The target is tRNA adenosine deaminase from an unclassified Streptomyces, possibly just one domain of it.

Target sequence: MYFAALLTLTEDGWVASDTELDDVETLADLTDLARDASPDADTVLVFIEQEDAWFGIVRVEGEDDPRIYVSDGAAAARSSYGEILTRELLGDDPSDAPDLDALDLDGTEDGEPDDETEEDTETGAVPAAPLGDRRILDDLGLAEKELLDLDTDVLSEIAEALGAAEVLEAVR

Starting antibody Fv, numbered sequentially along each chain: VH: QVQLQESGPGLVAPSQSLSITCTVSGFRLTYFEMNWVRQPPGKGLEWLGMIDYTGSTYYNSALKSRLSISKDNSKSQVFLKMNSLHTDDTARYYCARNISVAAAYWGQGTTLTVSS VL: DIVLTQSPASLSASVGETVTITCRASGNVDDLVAWYQQKQGKSPQLLVYYTNYLADGVPSRFSGSGSGTQYSLKINSLQPDDFGSYYCQHEISYTATFGGGTKLEIK

A model of the two together, with the target as the first chain:
């Protein structure tokens, strides 16, 4: 189950809204959703949280490249919206290289090491660790250590640190 | 995979400058912090500096006046420059990518010898 | 600048023993401590980050602990492959420092 929210920093303080990600297929879609919420180049934070698994933050300021943080890369990569973030952070899909092998092999074999396929940790694995900009909220009052320590009730703790707890509570 | 590969001159005379390139693949350099670390023969690791996702740079204070780190996100390259080399700068030079507060991915390193 | 004092500088132990390496910081590093293993002729490899999180692929016989200014790496049931050098590191306020290293020799 996902929760997604937007926090926009305005001259009058933070403004919060919930949002639906149904039409989001790429980071560009997510960035556009954030820019539509703040056409005047305010700071917009997009939060995405999957209960008990991971959370992500996308920070959008004007036309700058977005800043991205993901709490658990492996968990995020296994989810539809999380994969959008981890793909962007990691650059290329490991299979972006020409897929010559799928073409000329009968696919199987050979060459496969028989036992435990010792390469378990190296083959395309996304780390089960935070990815991206660990200082994404540092100038807004949530230092990297505090961000890394978040475990439960993440959005509430972030909102409290930003001074946005009341506005976030109104949309949850 | 994440891969990092350092490339440098190998041998440089004292008082000249070092330039080392770290070429990366398997991730987008735009979104990660990159470190430079060196290790003199038989000695420990010494952090040289870091470049963050915005291009801001931070340096070991003892070496700051001689160091310059830069990057080119479109070429997936990070650059280390060190001026006014001494024989004490003889070391293996590594680039490394952070995952959080720690460097999880390291290049193989490139050896620099500073000798007259 | 934070100074990390790592001890012991060298250590000999037998296969199957448990050893502890310590790292003392000259100021609070907010648990932003990592541990690296470096085998002869190889690049460093991350073992532990953020004091006590194991990096991917690291055996559970490695563990980290500590808080404030005092941190430790513990290796249970030493294996022949564990010999080499170990380094602690912190990073705070965008700067980092390594400890002096501990050379672990297995006998």

All structures and changes in binding described here are computed predictions rather than measurements.

The first mutant combines heavy E to I at position 33, heavy S to G at position 100 and light Y to F at position 94. It looks like a large step backward in predicted binding. In the starting design, heavy E33 forms salt bridges with target R134 and R135, the heavy S100 backbone hydrogen-bonds to R134, and light Y94 rests against R135. The mutant cannot be placed reliably, so its contacts are unknown. Isoleucine cannot pair with arginine as a carboxylate does, which is a plausible but untested cause.

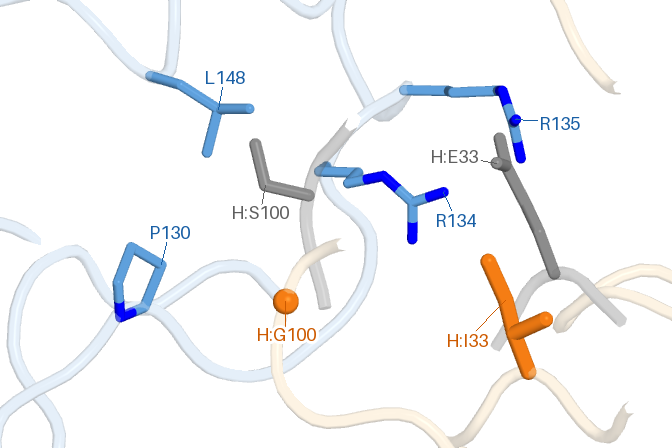
Heavy S100G and E33I near target P130, R134, R135 and L148, with old side chains gray, new ones orange and target residues blue. In every panel, a dashed line is a polar contact in that particular model; the text goes by what most predictions agree on, which may be fewer bonds.

The next mutant has heavy Y to F at position 31, heavy S to K at position 100 and light E to P at position 91. Predicted recognition of the target is far poorer than in the running best, still the starting design. Heavy Y31 normally lies against target I68, E88 and L89 and hydrogen-bonds to E88, while light E91 pairs with target R134 and R135. Again, no dependable pose emerges. Losing a hydroxyl and an acid, and adding a positive charge near R134, could each contribute.

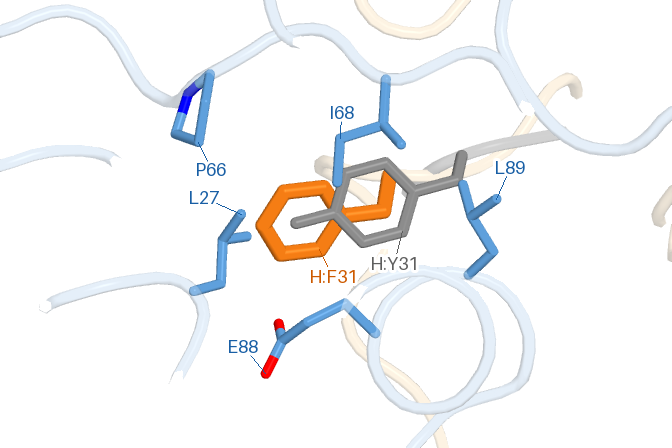
Heavy Y31F with target L27, P66, I68, E88 and L89.

With heavy N to G at position 98, in CDR-H3, modelled engagement with the target intensifies, and this mutant becomes the running best. The asparagine only grazes target R134, and glycine makes no lasting contact. The pose shifts, and heavy S100 loses its backbone hydrogen bond to R134. These contacts do not explain the gain, though glycine may let the loop settle more comfortably.

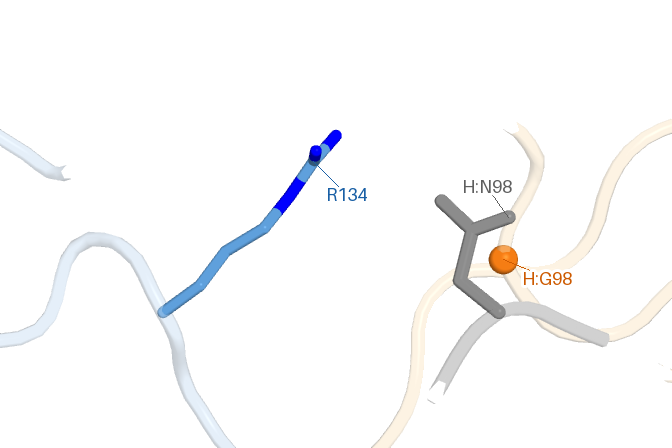
Heavy N98G with target R134.

Heavy G to S at position 26, heavy F to Y at position 32 and light D to E at position 31 come next. The mutant looks like a step backward in predicted binding. Heavy S26 only brushes the target, while heavy Y32 keeps the contact with target L89 and adds a hydrogen bond to its backbone. However, the pose shifts, and the backbone hydrogen bonds from heavy F27 and R28 to target L90 and L89 disappear. Light E31 also fails to keep the aspartate's salt bridge with target K145. One new bond apparently cannot repay these losses.

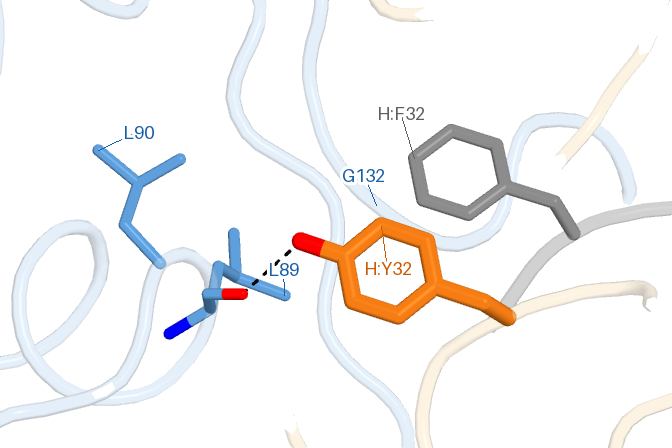
Heavy F32Y with target L89, L90 and G132.

Another mutant carries three heavy-chain mutations: G to W at position 26, Y to V at position 31 and F to Y at position 32. Recognition is predicted to be far poorer than in the running best. Heavy V31 retains only target L89 from the tyrosine's partners, and heavy W26 skims target D93 and P94. Heavy Y32 hydrogen-bonds to the backbone of target L89, L90 and G91, but in a different pose. Valine is probably too short to replace the ring at position 31, although its effect is not isolated.

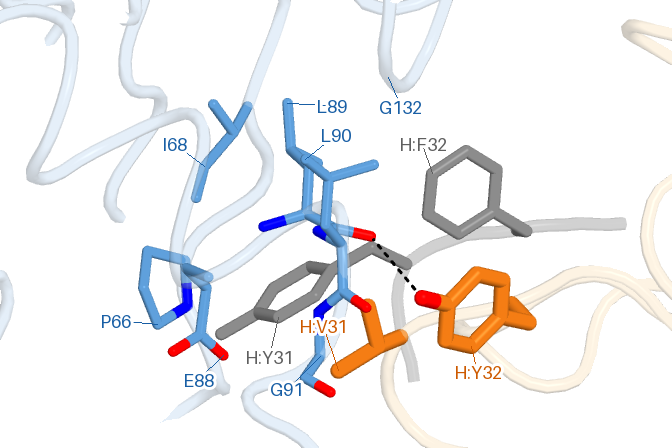
Heavy Y31V and F32Y with target P66, I68, E88, L89, L90, G91 and G132.

With heavy F to L at position 32 alone, predicted engagement fades. Leucine hardly reaches target L89, against which the phenylalanine sits. The pose shifts, and heavy F27 and R28 again lose their backbone hydrogen bonds. Restoring the heavy S100 bond to target R134 and adding light-chain contacts with target K145 and A129 does not compensate. Hydrophobicity alone seems insufficient here, and the ring's shape may hold CDR-H1 in register.

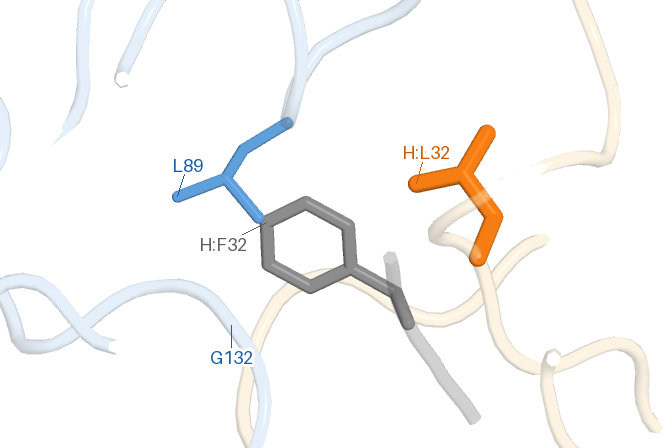
Heavy F32L with target L89 and G132.

The following mutant has heavy Y to F at position 58, V to F at position 101 and A to T at position 102. It looks like an improvement in predicted binding, and all three mutations enter the running best. Position 58 has no lasting target contact either way. Heavy F101 keeps the valine's contact with target R134 and extends to P130, while heavy T102 turns a glancing contact with P130 into a close one. Heavy F32 also gains target L131. Fuller coverage of this nonpolar loop surface is a reasonable explanation, though no single mutation can be credited.

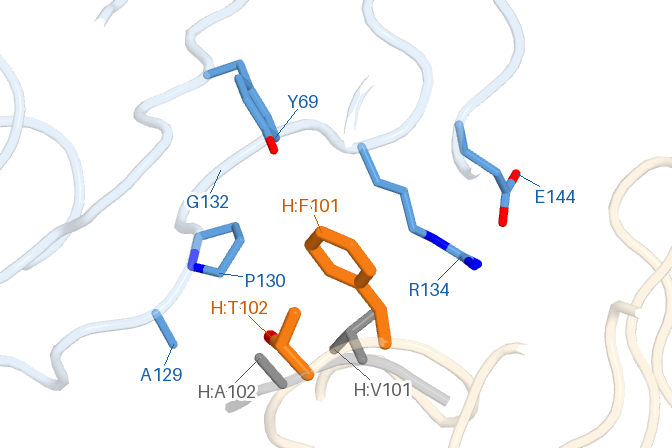
Heavy V101F and A102T with target Y69, A129, P130, G132, R134 and E144.

Heavy F to H at position 27, F to Y at position 32 and S to W at position 100 are then combined. Computed recognition is far poorer than in the running best. Heavy W100 leans on target R134, which serine scarcely meets, but the pose shifts. Heavy H27 still contacts target L90 without the backbone hydrogen bond, and heavy Y32 bonds to the target L89 backbone while losing L131. The heavy R28 backbone bond and the contact of heavy T102 with target P130 also go, suggesting that both loops are unseated.

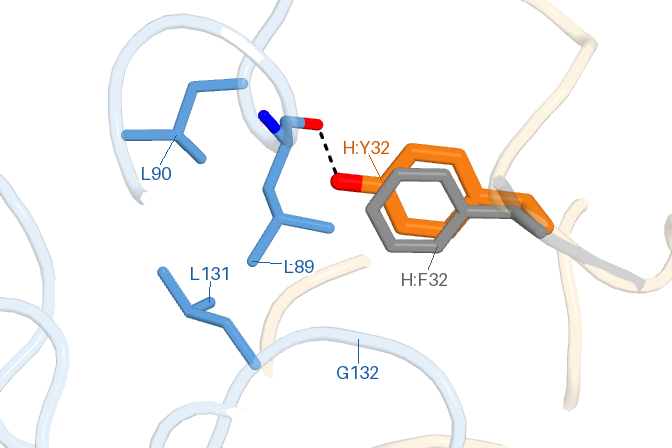
Heavy F32Y with target L89, L90, L131 and G132.

In the light chain, the next mutant has Y to W at position 50, Y to M at position 53 and Y to P at position 94. Its predicted engagement fades sharply. Light Y50 and Y53 lie along the target helix bearing K145 and L148, hydrogen-bonding to E144 and D149 respectively. Light W50 keeps only L148, M53 loses contact, and P94 leaves target R135. In the shifted pose, heavy D52 pairs with R135 as heavy E33 lets go. Tyrosine probably suits this helix by offering a ring to the leucine and a hydroxyl to the acids.

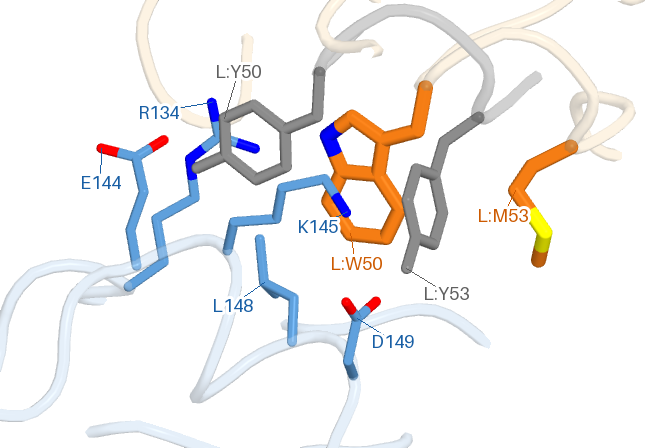
Light Y50W and Y53M with target R134, E144, K145, L148 and D149.

Heavy T to M at position 102 is tried with light Y to M at position 53 and light Y to D at position 94. This looks like a large step backward in predicted binding. The pose shifts, and none of the new residues holds the target, so their predecessors' contacts with target P130, L148, D149 and R135 are lost. Light D94 forms no salt bridge with R135, a reminder that complementary charge also needs reach and orientation.

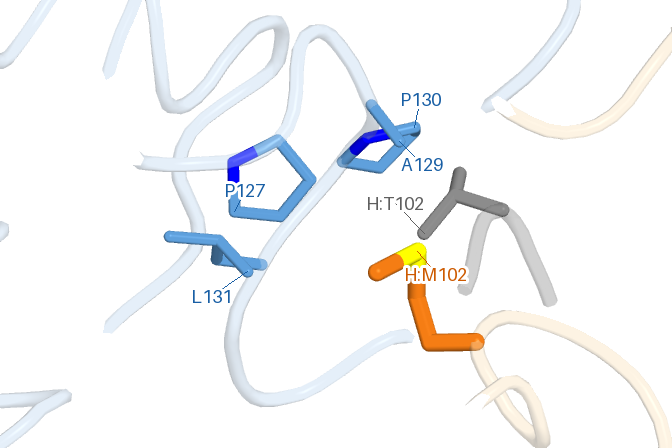
Heavy T102M with target P127, A129, P130 and L131, with the old binder laid onto the new pose.

The next combination is heavy F to Y at position 27, heavy F to I at position 32 and light Y to D at position 50. Predicted recognition is far poorer than in the running best. The original rings contact target L90, L89 and L131, and the E144 helix, but the mutant has no trustworthy placement to compare. Isoleucine may fit poorly, as leucine did, and light D50 could be repelled by target E144.

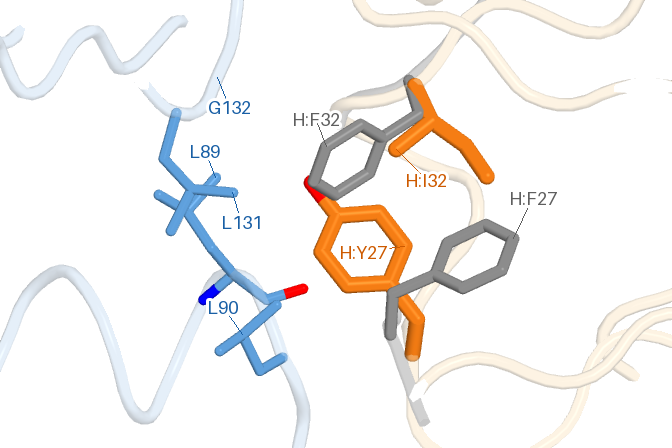
Heavy F27Y and F32I with target L89, L90, L131 and G132, with the mutant laid onto the earlier design's pose.

With light E to D at position 91, modelled engagement remains about steady, and the running best keeps glutamate. The shorter acid preserves both salt bridges with target R134 and R135 and adds a backbone hydrogen bond to R135, but sits near the like charge of target E144. Light L32 and Y94 gain contacts, while heavy F32 loses target L131. Charge appears to matter more than exact length here.

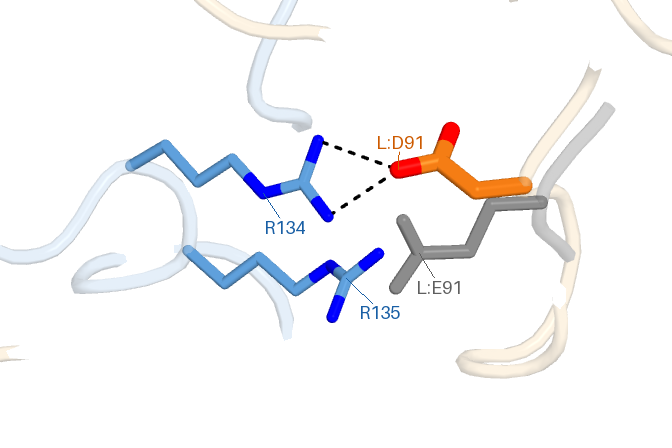
Light E91D with target R134 and R135.

Heavy F to H at position 32, heavy T to A at position 102 and light L to I at position 32 follow. The mutant looks like a large step backward in predicted binding. Like tyrosine, heavy H32 hydrogen-bonds to the target L89 backbone and loses L131. Heavy A102 gives up target P130, and light I32 merely grazes target L148 instead of E144. The antibody adopts a different pose, perhaps because its nonpolar grip on P130 and L131 loosens.

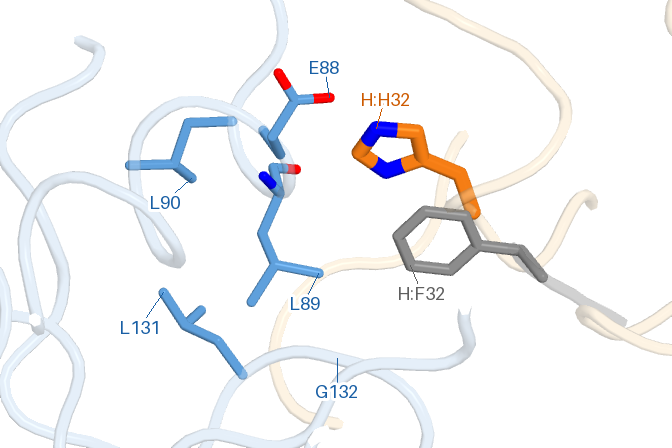
Heavy F32H with target E88, L89, L90, L131 and G132.

Heavy Y to V at position 53 is combined with heavy I to L at position 99 and light S to N at position 93. Predicted recognition is greatly improved over the running best, and all three mutations are kept. Heavy V53 gives up the tyrosine's hydrogen bond to target R67 but nestles against both R67 and D133. Heavy T54 now meets R67, heavy F32 reaches target G132, and light Y94 hydrogen-bonds to target D138. The smaller valine may allow a closer approach. Heavy position 99 and light position 93 make no lasting target contact, but indirect effects cannot be excluded.

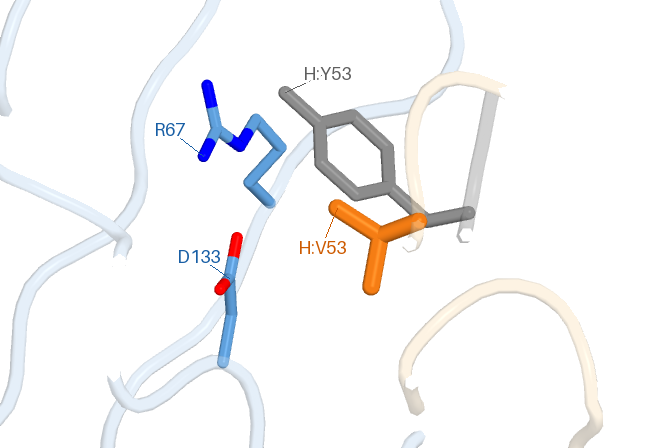
Heavy Y53V with target R67 and D133.

This mutant is the overall best, predicted to bind far better than the starting design and with a confidently modelled interface. It carries heavy V53, F58, G98, L99, F101 and T102, and light N93.

Final sequence: VH: QVQLQESGPGLVAPSQSLSITCTVSGFRLTYFEMNWVRQPPGKGLEWLGMIDVTGSTFYNSALKSRLSISKDNSKSQVFLKMNSLHTDDTARYYCARGLSFTAAYWGQGTTLTVSS VL: DIVLTQSPASLSASVGETVTITCRASGNVDDLVAWYQQKQGKSPQLLVYYTNYLADGVPSRFSGSGSGTQYSLKINSLQPDDFGSYYCQHEINYTATFGGGTKLEIK

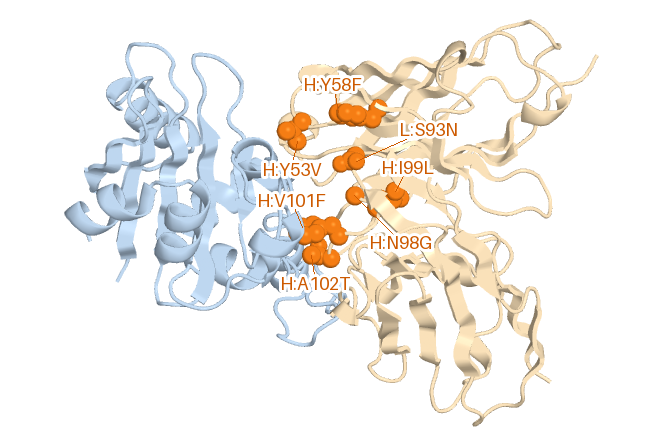
The whole final complex, with the target pale blue, the binder pale orange and side chains that differ from the start shown as orange spheres.

The predictions favor acids at heavy 33 and light 91 facing target R134 and R135, with either glutamate or aspartate serving at light 91 and tyrosine alongside at light 94. Around target E88, L89 and L90, they favor heavy F27, R28, Y31 and F32, which supply aromatic contacts, a salt bridge and a backbone hydrogen bond. Tyrosines at light 50 and 53 suit the helix from target E144 to D149. Glycine is preferred at heavy 98 and, on evidence from combined mutations, so are a ring at heavy 101 and threonine at heavy 102 over target P130, and a compact side chain at heavy 53 beside target R67.

The predictions argue against removing the paired acids, stripping the contacting light-chain tyrosines or replacing heavy F32. An extra hydrogen bond is not favored when it comes with a displaced CDR-H1.